Q: The target is the bacterial 3-deoxy-D-manno-octulosonate 8-phosphate phosphatase KdsC.

Target sequence: MNSQLDRNEIVSRAKKIKLVLTDNDGVLTDTGVYYSDAGEIMKRFSIRDGMGVERLRDCGIETGIMSGEISGSIKTRADKLTIKYLYLGIKDKPKKLLEILAKTDFKLEEIAYIGDDYNDLDVINTVNQKGLTAAPQDAMPKIIDAVIYRCKTNGGQGAFRDFAEWIIAHRY

Starting minibinder: MDEREEEFEEAFEEFLDALYDFMLFVSRYKNEKGSKSYREETKKQYEDLKKTLKELKEEYPDLNISDNLAEIIDLFEKEAQ

This is the structural model for those sequences.
Amino acid sequence: MNSQLDRNEIVSRAKKIKLVLTDNDGVLTDTGVYYSDAGEIMKRFSIRDGMGVERLRDCGIETGIMSGEISGSIKTRADKLTIKYLYLGIKDKPKKLLEILAKTDFKLEEIAYIGDDYNDLDVINTVNQKGLTAAPQDAMPKIIDAVIYRCKTNGGQGAFRDFAEWIIAHRY
Amino acid sequence: MDEREEEFEEAFEEFLDALYDFMLFVSRYKNEKGSKSYREETKKQYEDLKKTLKELKEEYPDLNISDNLAEIIDLFEKEAQ
């Protein structure tokens, strides 16, 4: 139900967005990891998504990363992109969203969220009340069914940028 | 962290747990809207959450807890109606 908004409502919501929160694995990256004898060694990020962060910033929209993992590669990527809102090691994403809203000036209506897996569902349902949500093309079926915007690209292949451009396009 | 800061973090964590439980209750049992037990439970949780949030803001005024959580509590109570 909430995933089927008319265009006027989407435009109204897009004009209010000030922060896009994203999952990392499966959105900013694909679902692959590189392993060696020493364990996981690197993640791959899309250059297109990096430009998405800058495009949003030019419109006064910040980016934040919400991940259950603590990873040096996520920190390094966020630093390169000057991402100010970095939330790693999250045990409970919906609760972290509430904490963010309590401790920042962002209102629920100013939040957009993109996620790909079942641990994103409660965040998506909360943000759908007043904000905007999306999923990469290759997200889990329940997530695709729940979001307002279904990206045309896969995670790690520009899905974040796709959502960013969709938000920007609807602000006019 | 000092003892006052630890007391706040514990109380705030408990509050966030209760708020999240309320949001889940409203969402997962929405097909029971209109029942007396659903209305009584949502009203009780709503009132408890509003009271607790008010007490936290009064006890820790220097922490500037945002009005956003009060708005979320109100939003989900409206959804439960």
């Amino acid at each position: 139900m909430n995933s089927q908004l008319d265009r006027n409502e989407i435009v109204s919501r897009a004009k209010k967005i000030k922060l896009v929160l994203t999952d990392n694995d499966g959105v900013l990256t694909d679902t692959g990891v590189y392993y060696s004898d020493a364990g996981e060694i690197m993640k791959r990020f899309s250059i297109r998504d990096g430009m998405g962060v800058e495009r949003l910033r030019d419109c006064g929209i910040e980016t934040g990363i919400m991940s259950g993992e603590i990873s040096g590669s996520i920190k390094t990527r966020a630093d390169k992109l000057t991402i100010k809102y970095l939330y790693l090691g999250i045990k409970d994403k919906p609760k972290k969203l509430l904490e963010i809203l309590a401790k920042t000036d962002f209102k629920l209506e100013e939040i957009a969220y993109i996620g790909d897996d079942y641990n994103d569902l409660d965040v998506i349902n909360t943000v759908n009340q007043k904000g905007l949500t999306a999923a990469p093309q290759d997200a889990m079926p329940k997530i695709i069914d729940a979001v307002i915007y279904r990206c045309k690209t896969n995670g790690g292949q520009g899905a974040f940028r796709d959502f960013a451009e969709w938000i920007i396009a609807h602000r006019y | 962290m000092d003892e006052r800061e630890e007391e706040f973090e514990e109380a705030f964590e408990e509050f966030l747990d209760a708020l999240y439980d309320f949001m889940l209750f409203v969402s997962r049992y929405k097909n029971e809207k209109g029942s007396k037990s659903y209305r009584e439970e949502t009203k009780k949780q709503y009132e408890d959450l509003k009271k607790t949030l008010k007490e936290l803001k009064e006890e820790y005024p220097d922490l500037n807890i945002s009005d956003n959580l009060a708005e979320i509590i109100d939003l989900f109570e409206k959804e439960a109606q």

A: All structures and binding outcomes here are computer predictions, not measurements.

Q: Is swapping the binder's leucine 69 to tyrosine favourable for binding?

A: No, it is predicted to be very unfavourable. Leu69, in helix 3, rests against the target's Leu98 and Ala102. With tyrosine, no reliable complex emerges, perhaps because the larger, polar-tipped ring cannot fit there.

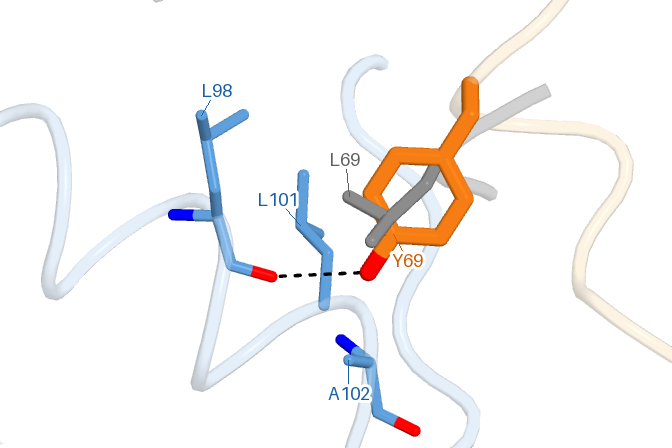
Leucine 69 to tyrosine near target Leu98, Leu101 and Ala102, with the old side chain gray, the new orange and target residues blue. Dashes in these pictures mark polar contacts in a single prediction; the text follows the consensus of the predictions, so the two can differ.

Q: Are serine 37 to alanine, isoleucine 65 to leucine and asparagine 68 to serine likely to strengthen binding?

A: Yes, likely, and this mutant becomes the working design. Ser68, in helix 3, keeps asparagine's hydrogen bond to the target's Phe106 backbone but loses the one to Leu101. Binder Ser66 gains bonds to the Leu101 and Ala102 backbones, so a smaller neighbour may help its loop settle. The other swaps change no contacts, but none is tested alone.

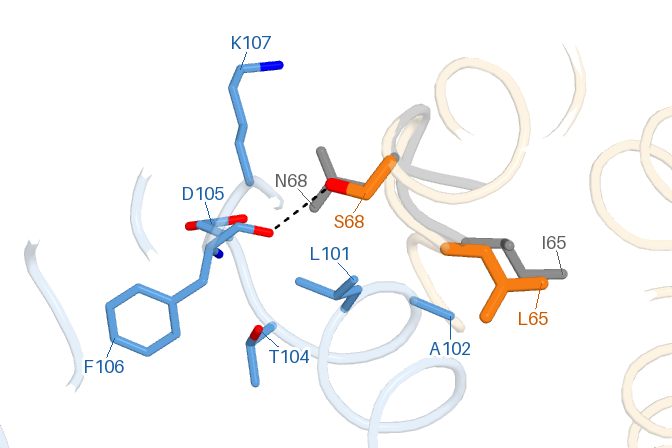
Asparagine 68 to serine and isoleucine 65 to leucine, with target Leu101, Ala102 and Phe106.

Q: Does asparagine 64 to histidine strengthen, weaken or preserve binding?

A: It weakens it greatly, by this estimate. This loop position loses its faint contact with target Ala102, and binder Phe12 and Leu16 lose some packing, suggesting a shifted pose.

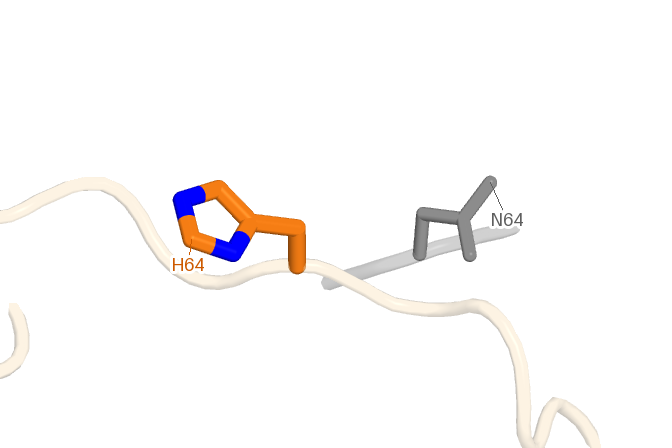
Asparagine 64 to histidine, with the old binder overlaid on the new pose.

Q: What happens with leucine 16 to methionine, leucine 65 to isoleucine and leucine 75 to methionine?

A: Binding probably deteriorates sharply. Both methionines keep the leucines' contacts, and Met75 adds target Leu108. However, binder Ser66 loses its backbone-to-backbone bond with target Ala102. The contacts hardly explain so large a drop.

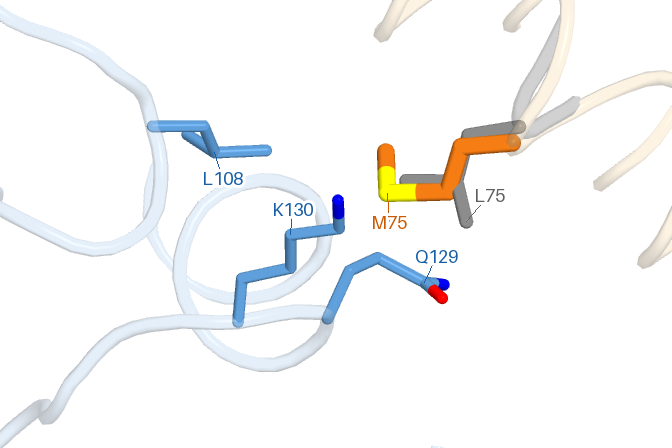
Leucine 75 to methionine, with target Leu108, Gln129 and Lys130.

Q: Are phenylalanine 12 to glutamine, leucine 16 to valine and glutamate 71 to aspartate beneficial?

A: No, they are predicted to be detrimental. In helix 1, Gln12 and Val16 cover less target surface, both losing Glu99. The shorter Asp71 loses the salt bridge to target Lys107. Any of these losses could contribute.

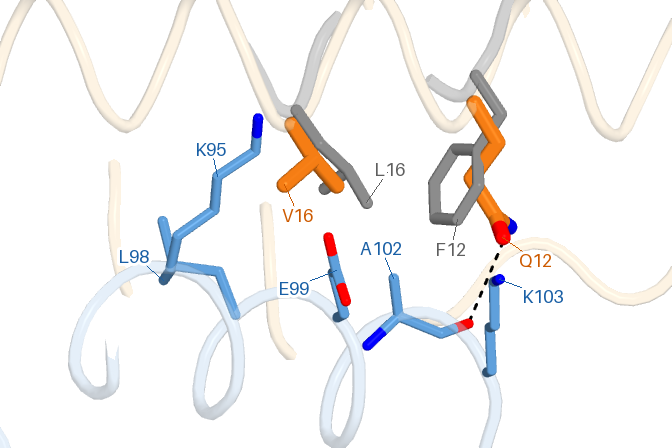
Phenylalanine 12 to glutamine and leucine 16 to valine near target Leu98, Glu99 and Ala102, with the old binder overlaid on the new pose.

Q: Is tyrosine 20 to isoleucine favourable?

A: It is predicted to be neutral, so the working design stands. This helix 1 position gives up a hydrogen bond to target Asp122, keeps Pro94 and gains Lys95 and Leu98. Nonpolar contact seems to compensate for the bond.

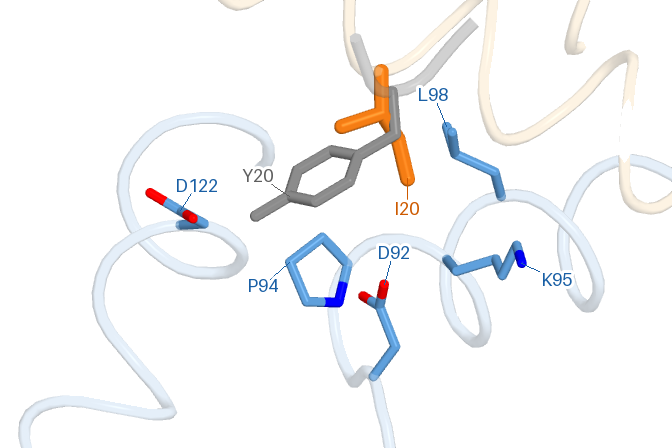
Tyrosine 20 to isoleucine, with target Pro94, Lys95, Leu98 and Asp122.

Q: Are leucine 16 to glutamine, leucine 65 to alanine, leucine 69 to lysine and leucine 75 to glutamine likely to strengthen binding?

A: No, they probably weaken it severely, leaving no trustworthy complex. Three interface leucines turn polar or charged, including two that cover target Leu98, which plausibly dismantles the hydrophobic contact.

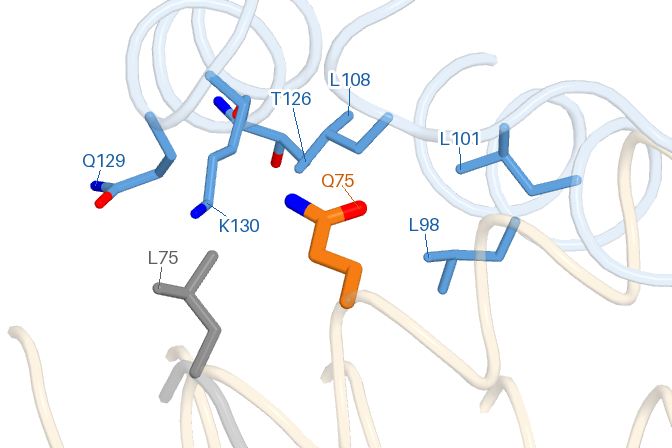
Leucine 75 to glutamine near target Gln129 and Lys130, overlaid on the earlier pose.

Q: What is your estimate for leucine 63 to tyrosine, asparagine 64 to histidine and phenylalanine 76 to tyrosine?

A: They strengthen predicted binding and enter the working design. His64 now hydrogen-bonds to target Asp105, Tyr76 in helix 3 grazes Thr126 and Gln129, and Tyr63 makes no lasting contact. Since histidine alone fares badly, its effect apparently depends on the accompanying swaps.

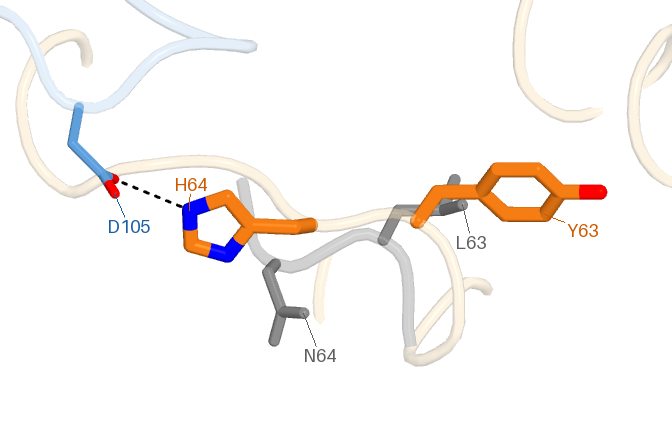
Asparagine 64 to histidine and leucine 63 to tyrosine, with target Asp105.

Q: What happens when the binder carries glutamate 79 to leucine?

A: Binding probably improves, and the swap is kept. Near the end of helix 3, glutamate only brushes target Gln129, whereas leucine lies against it, perhaps extending the interface without burying a charge.

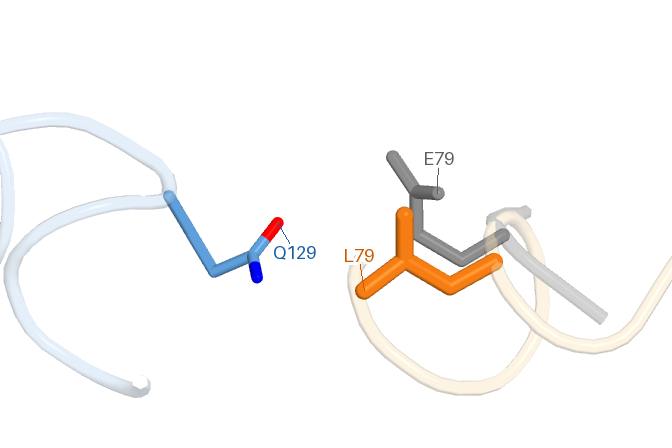
Glutamate 79 to leucine, with target Gln129.

Q: Is tyrosine 38 to phenylalanine beneficial?

A: No, it is predicted to be inconsequential and is left out. Neither ring at this helix 2 position engages the target.

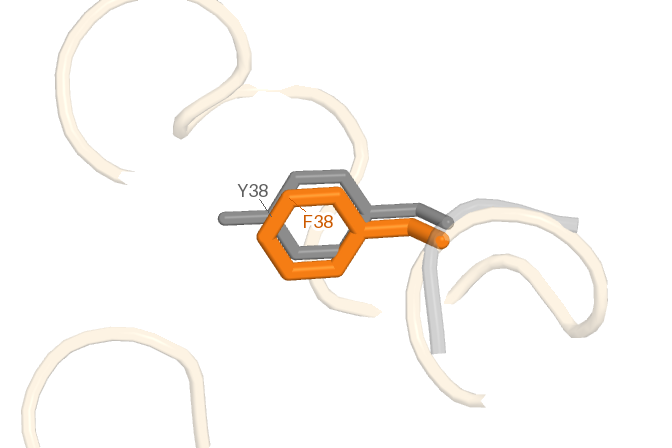
Tyrosine 38 to phenylalanine, with no target residue nearby.

Q: Is glutamate 10 to alanine favourable?

A: It is neutral in the prediction and is not kept. Although in helix 1, neither side chain holds a target contact.

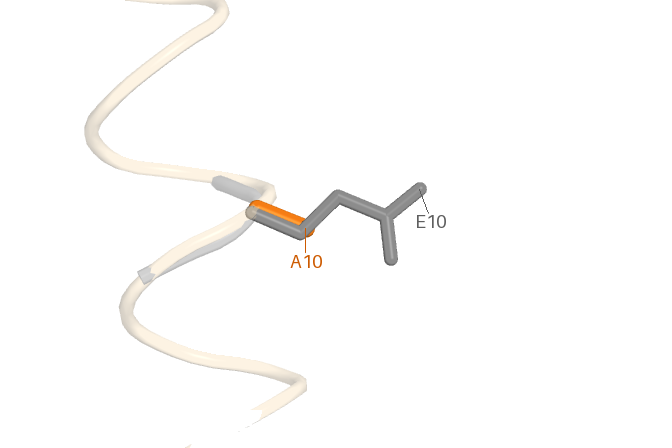
Glutamate 10 to alanine, with no target residue nearby.

Q: Are glutamate 9 to lysine, glutamate 13 to serine, isoleucine 72 to glutamate and leucine 79 to alanine likely to strengthen binding?

A: No, they probably weaken it drastically, with no dependable complex. The swaps remove salt bridges to target Lys103 and Lys95, put a charge where Ile72 meets target Leu98, and trim the side chain against Gln129. Their effects cannot be separated.

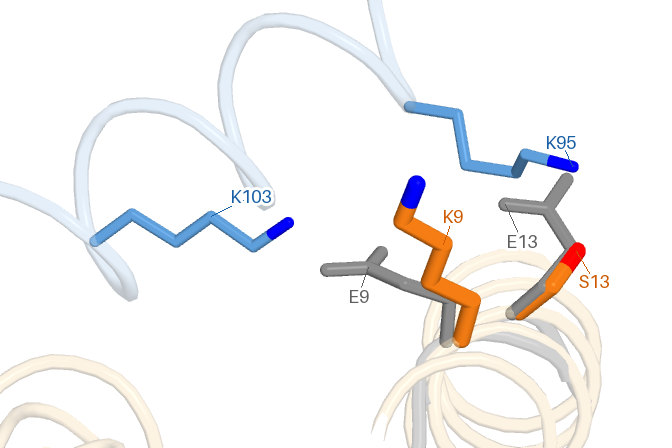
Glutamate 9 to lysine and glutamate 13 to serine near target Lys95 and Lys103, overlaid on the earlier pose.

Q: Do phenylalanine 12 to tyrosine, leucine 16 to serine and leucine 75 to methionine strengthen, weaken or preserve binding?

A: They weaken it, by this estimate. Tyr12 loses target Lys103, Met75 again adds Leu108, and small, polar Ser16 scarcely reaches Lys95 and Leu98. Binder Leu69 also loses Leu98, so thinner hydrophobic cover is a plausible cause.

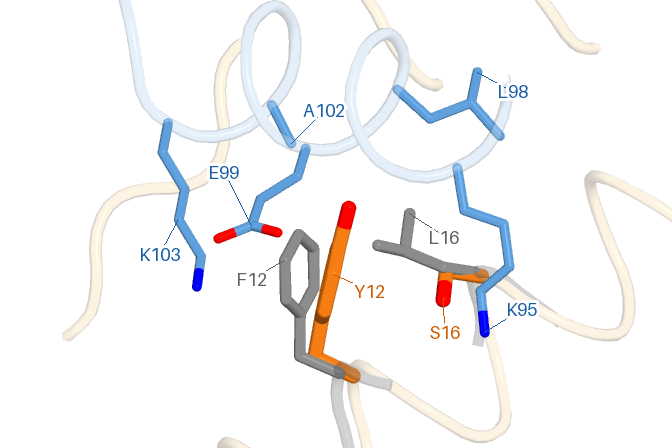
Phenylalanine 12 to tyrosine and leucine 16 to serine, with target Lys95, Leu98 and Lys103.

Q: What happens with glutamate 13 to aspartate, arginine 28 to tyrosine and lysine 30 to glycine?

A: Binding probably stays level, so the working design stands. In helix 1, Asp13 preserves the salt bridge to target Lys95, Tyr28 adds a hydrogen bond to Asp122, and position 30 remains out of contact. The extra bond brings no evident net gain.

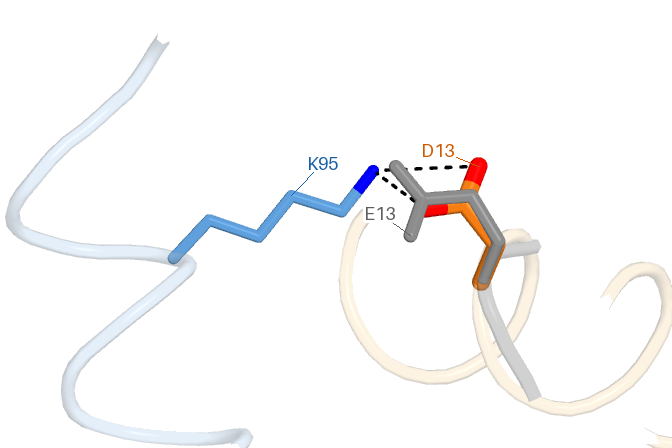
Glutamate 13 to aspartate, with target Lys95.

Q: Is aspartate 17 to serine beneficial?

A: No, it is predicted to be inconsequential and is set aside. A hydrogen bond replaces the salt bridge to target Lys95, perhaps sufficing because binder Glu13 still pairs with that lysine.

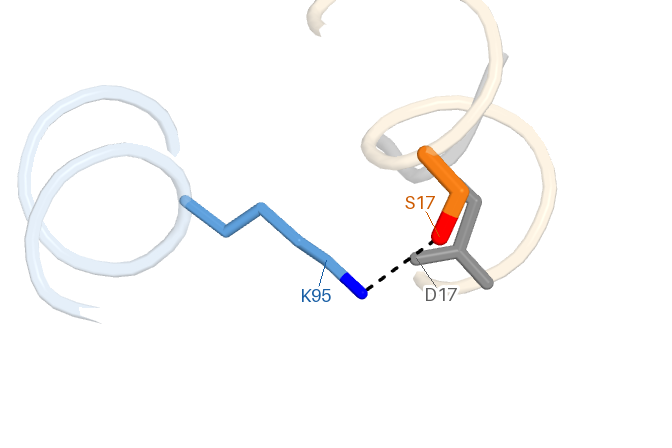
Aspartate 17 to serine, with target Lys95.

Q: Are leucine 16 to valine, leucine 19 to lysine and tyrosine 20 to phenylalanine favourable?

A: No, they are predicted to be very unfavourable, yielding no credible complex. Leu16 and Leu19 both cover target Leu98, so shrinking one and charging the other could be costly. Phe20 cannot hydrogen-bond to target Asp122, but isoleucine manages without that bond.

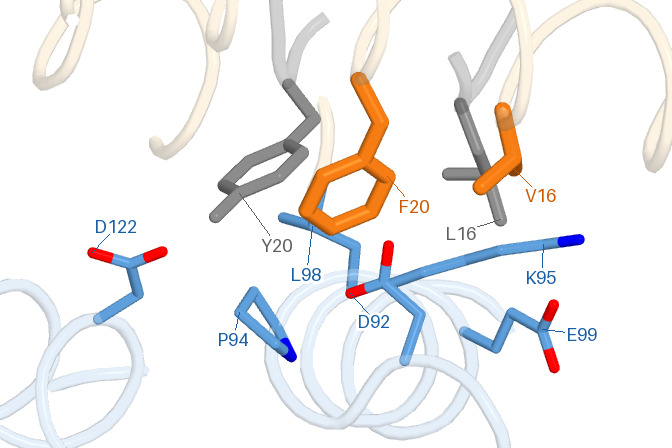
Tyrosine 20 to phenylalanine and leucine 16 to valine, with target Pro94, Leu98 and Asp122.

Q: Are phenylalanine 12 to leucine, glutamate 13 to aspartate, tyrosine 20 to leucine and arginine 28 to tyrosine likely to strengthen binding?

A: Yes, likely, and all four join the working design. Leu20 meets target Pro94, Lys95 and Leu98, while Tyr28 takes over hydrogen bonding to Asp122, which binder Leu24 now also touches. Asp13 keeps its salt bridge, though Leu12 makes less contact than phenylalanine. Positions 20 and 28 may complement each other, but neither is isolated.

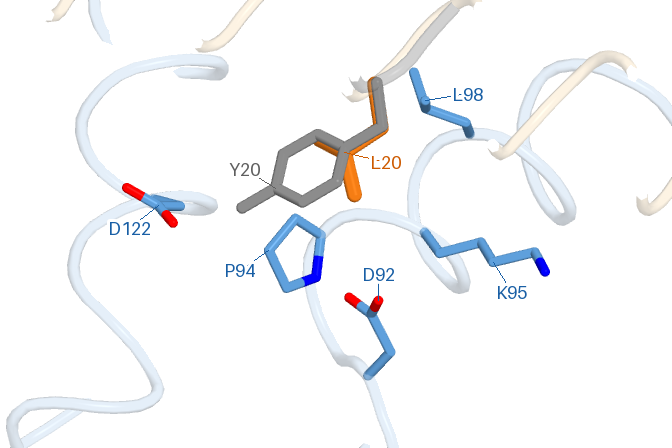
Tyrosine 20 to leucine, with target Pro94, Lys95, Leu98 and Asp122.

Q: What is your estimate for glutamate 3 to lysine, glutamate 10 to alanine and lysine 54 to arginine?

A: They preserve predicted binding and are not kept. These positions in helices 1 and 2 make no sustained target contact, before or after.

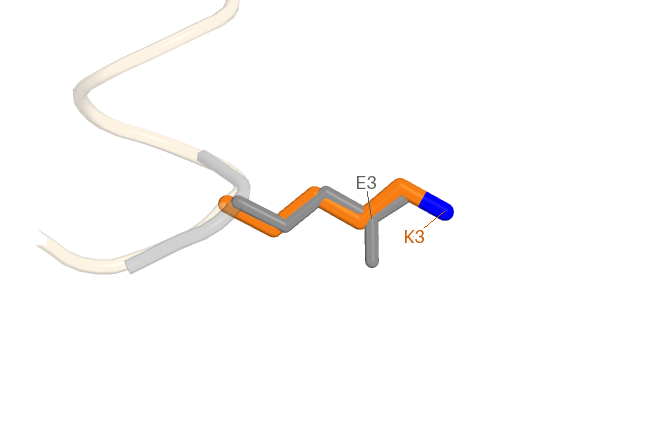
Glutamate 3 to lysine, with no target residue nearby.

Q: Which design is best overall?

A: The mutant that introduces Leu12, Asp13, Leu20 and Tyr28. It has a confidently modelled interface and far better predicted binding than the start.

Final sequence: MDEREEEFEEALDEFLDALLDFMLFVSYYKNEKGSKAYREETKKQYEDLKKTLKELKEEYPDYHLSDSLAEIIDLYEKLAQ

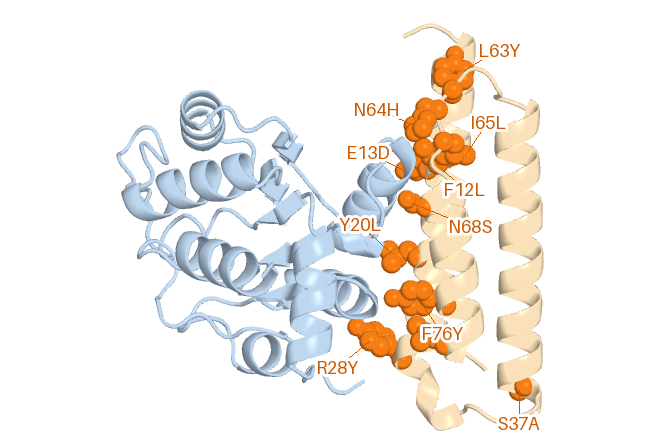
The final complex, with the target pale blue, the binder pale orange and side chains changed from the start as orange spheres.

Q: What does this target want from a binder?

A: The predictions favour aliphatic side chains at binder positions 16, 19, 20, 23 and 69, covering the target helix from Pro94 to Ala102, especially Leu98. Leucines at 75 and 79 extend the contact to target Gln129.

Around that core, they favour acids at binder positions 9, 13 and 71, facing target Lys103, Lys95 and Lys107, while position 17 accepts aspartate or serine. Serines at 66 and 68 bond to the target backbone. Tyr28 and His64 reach target Asp122 and Asp105, though both appear in improvements only alongside other swaps.

They disfavour tyrosine at 69, histidine at 64 on its own, and combinations that replace Leu16 or put charge at 19, 69 or 72. Swaps confined to positions away from the interface change little.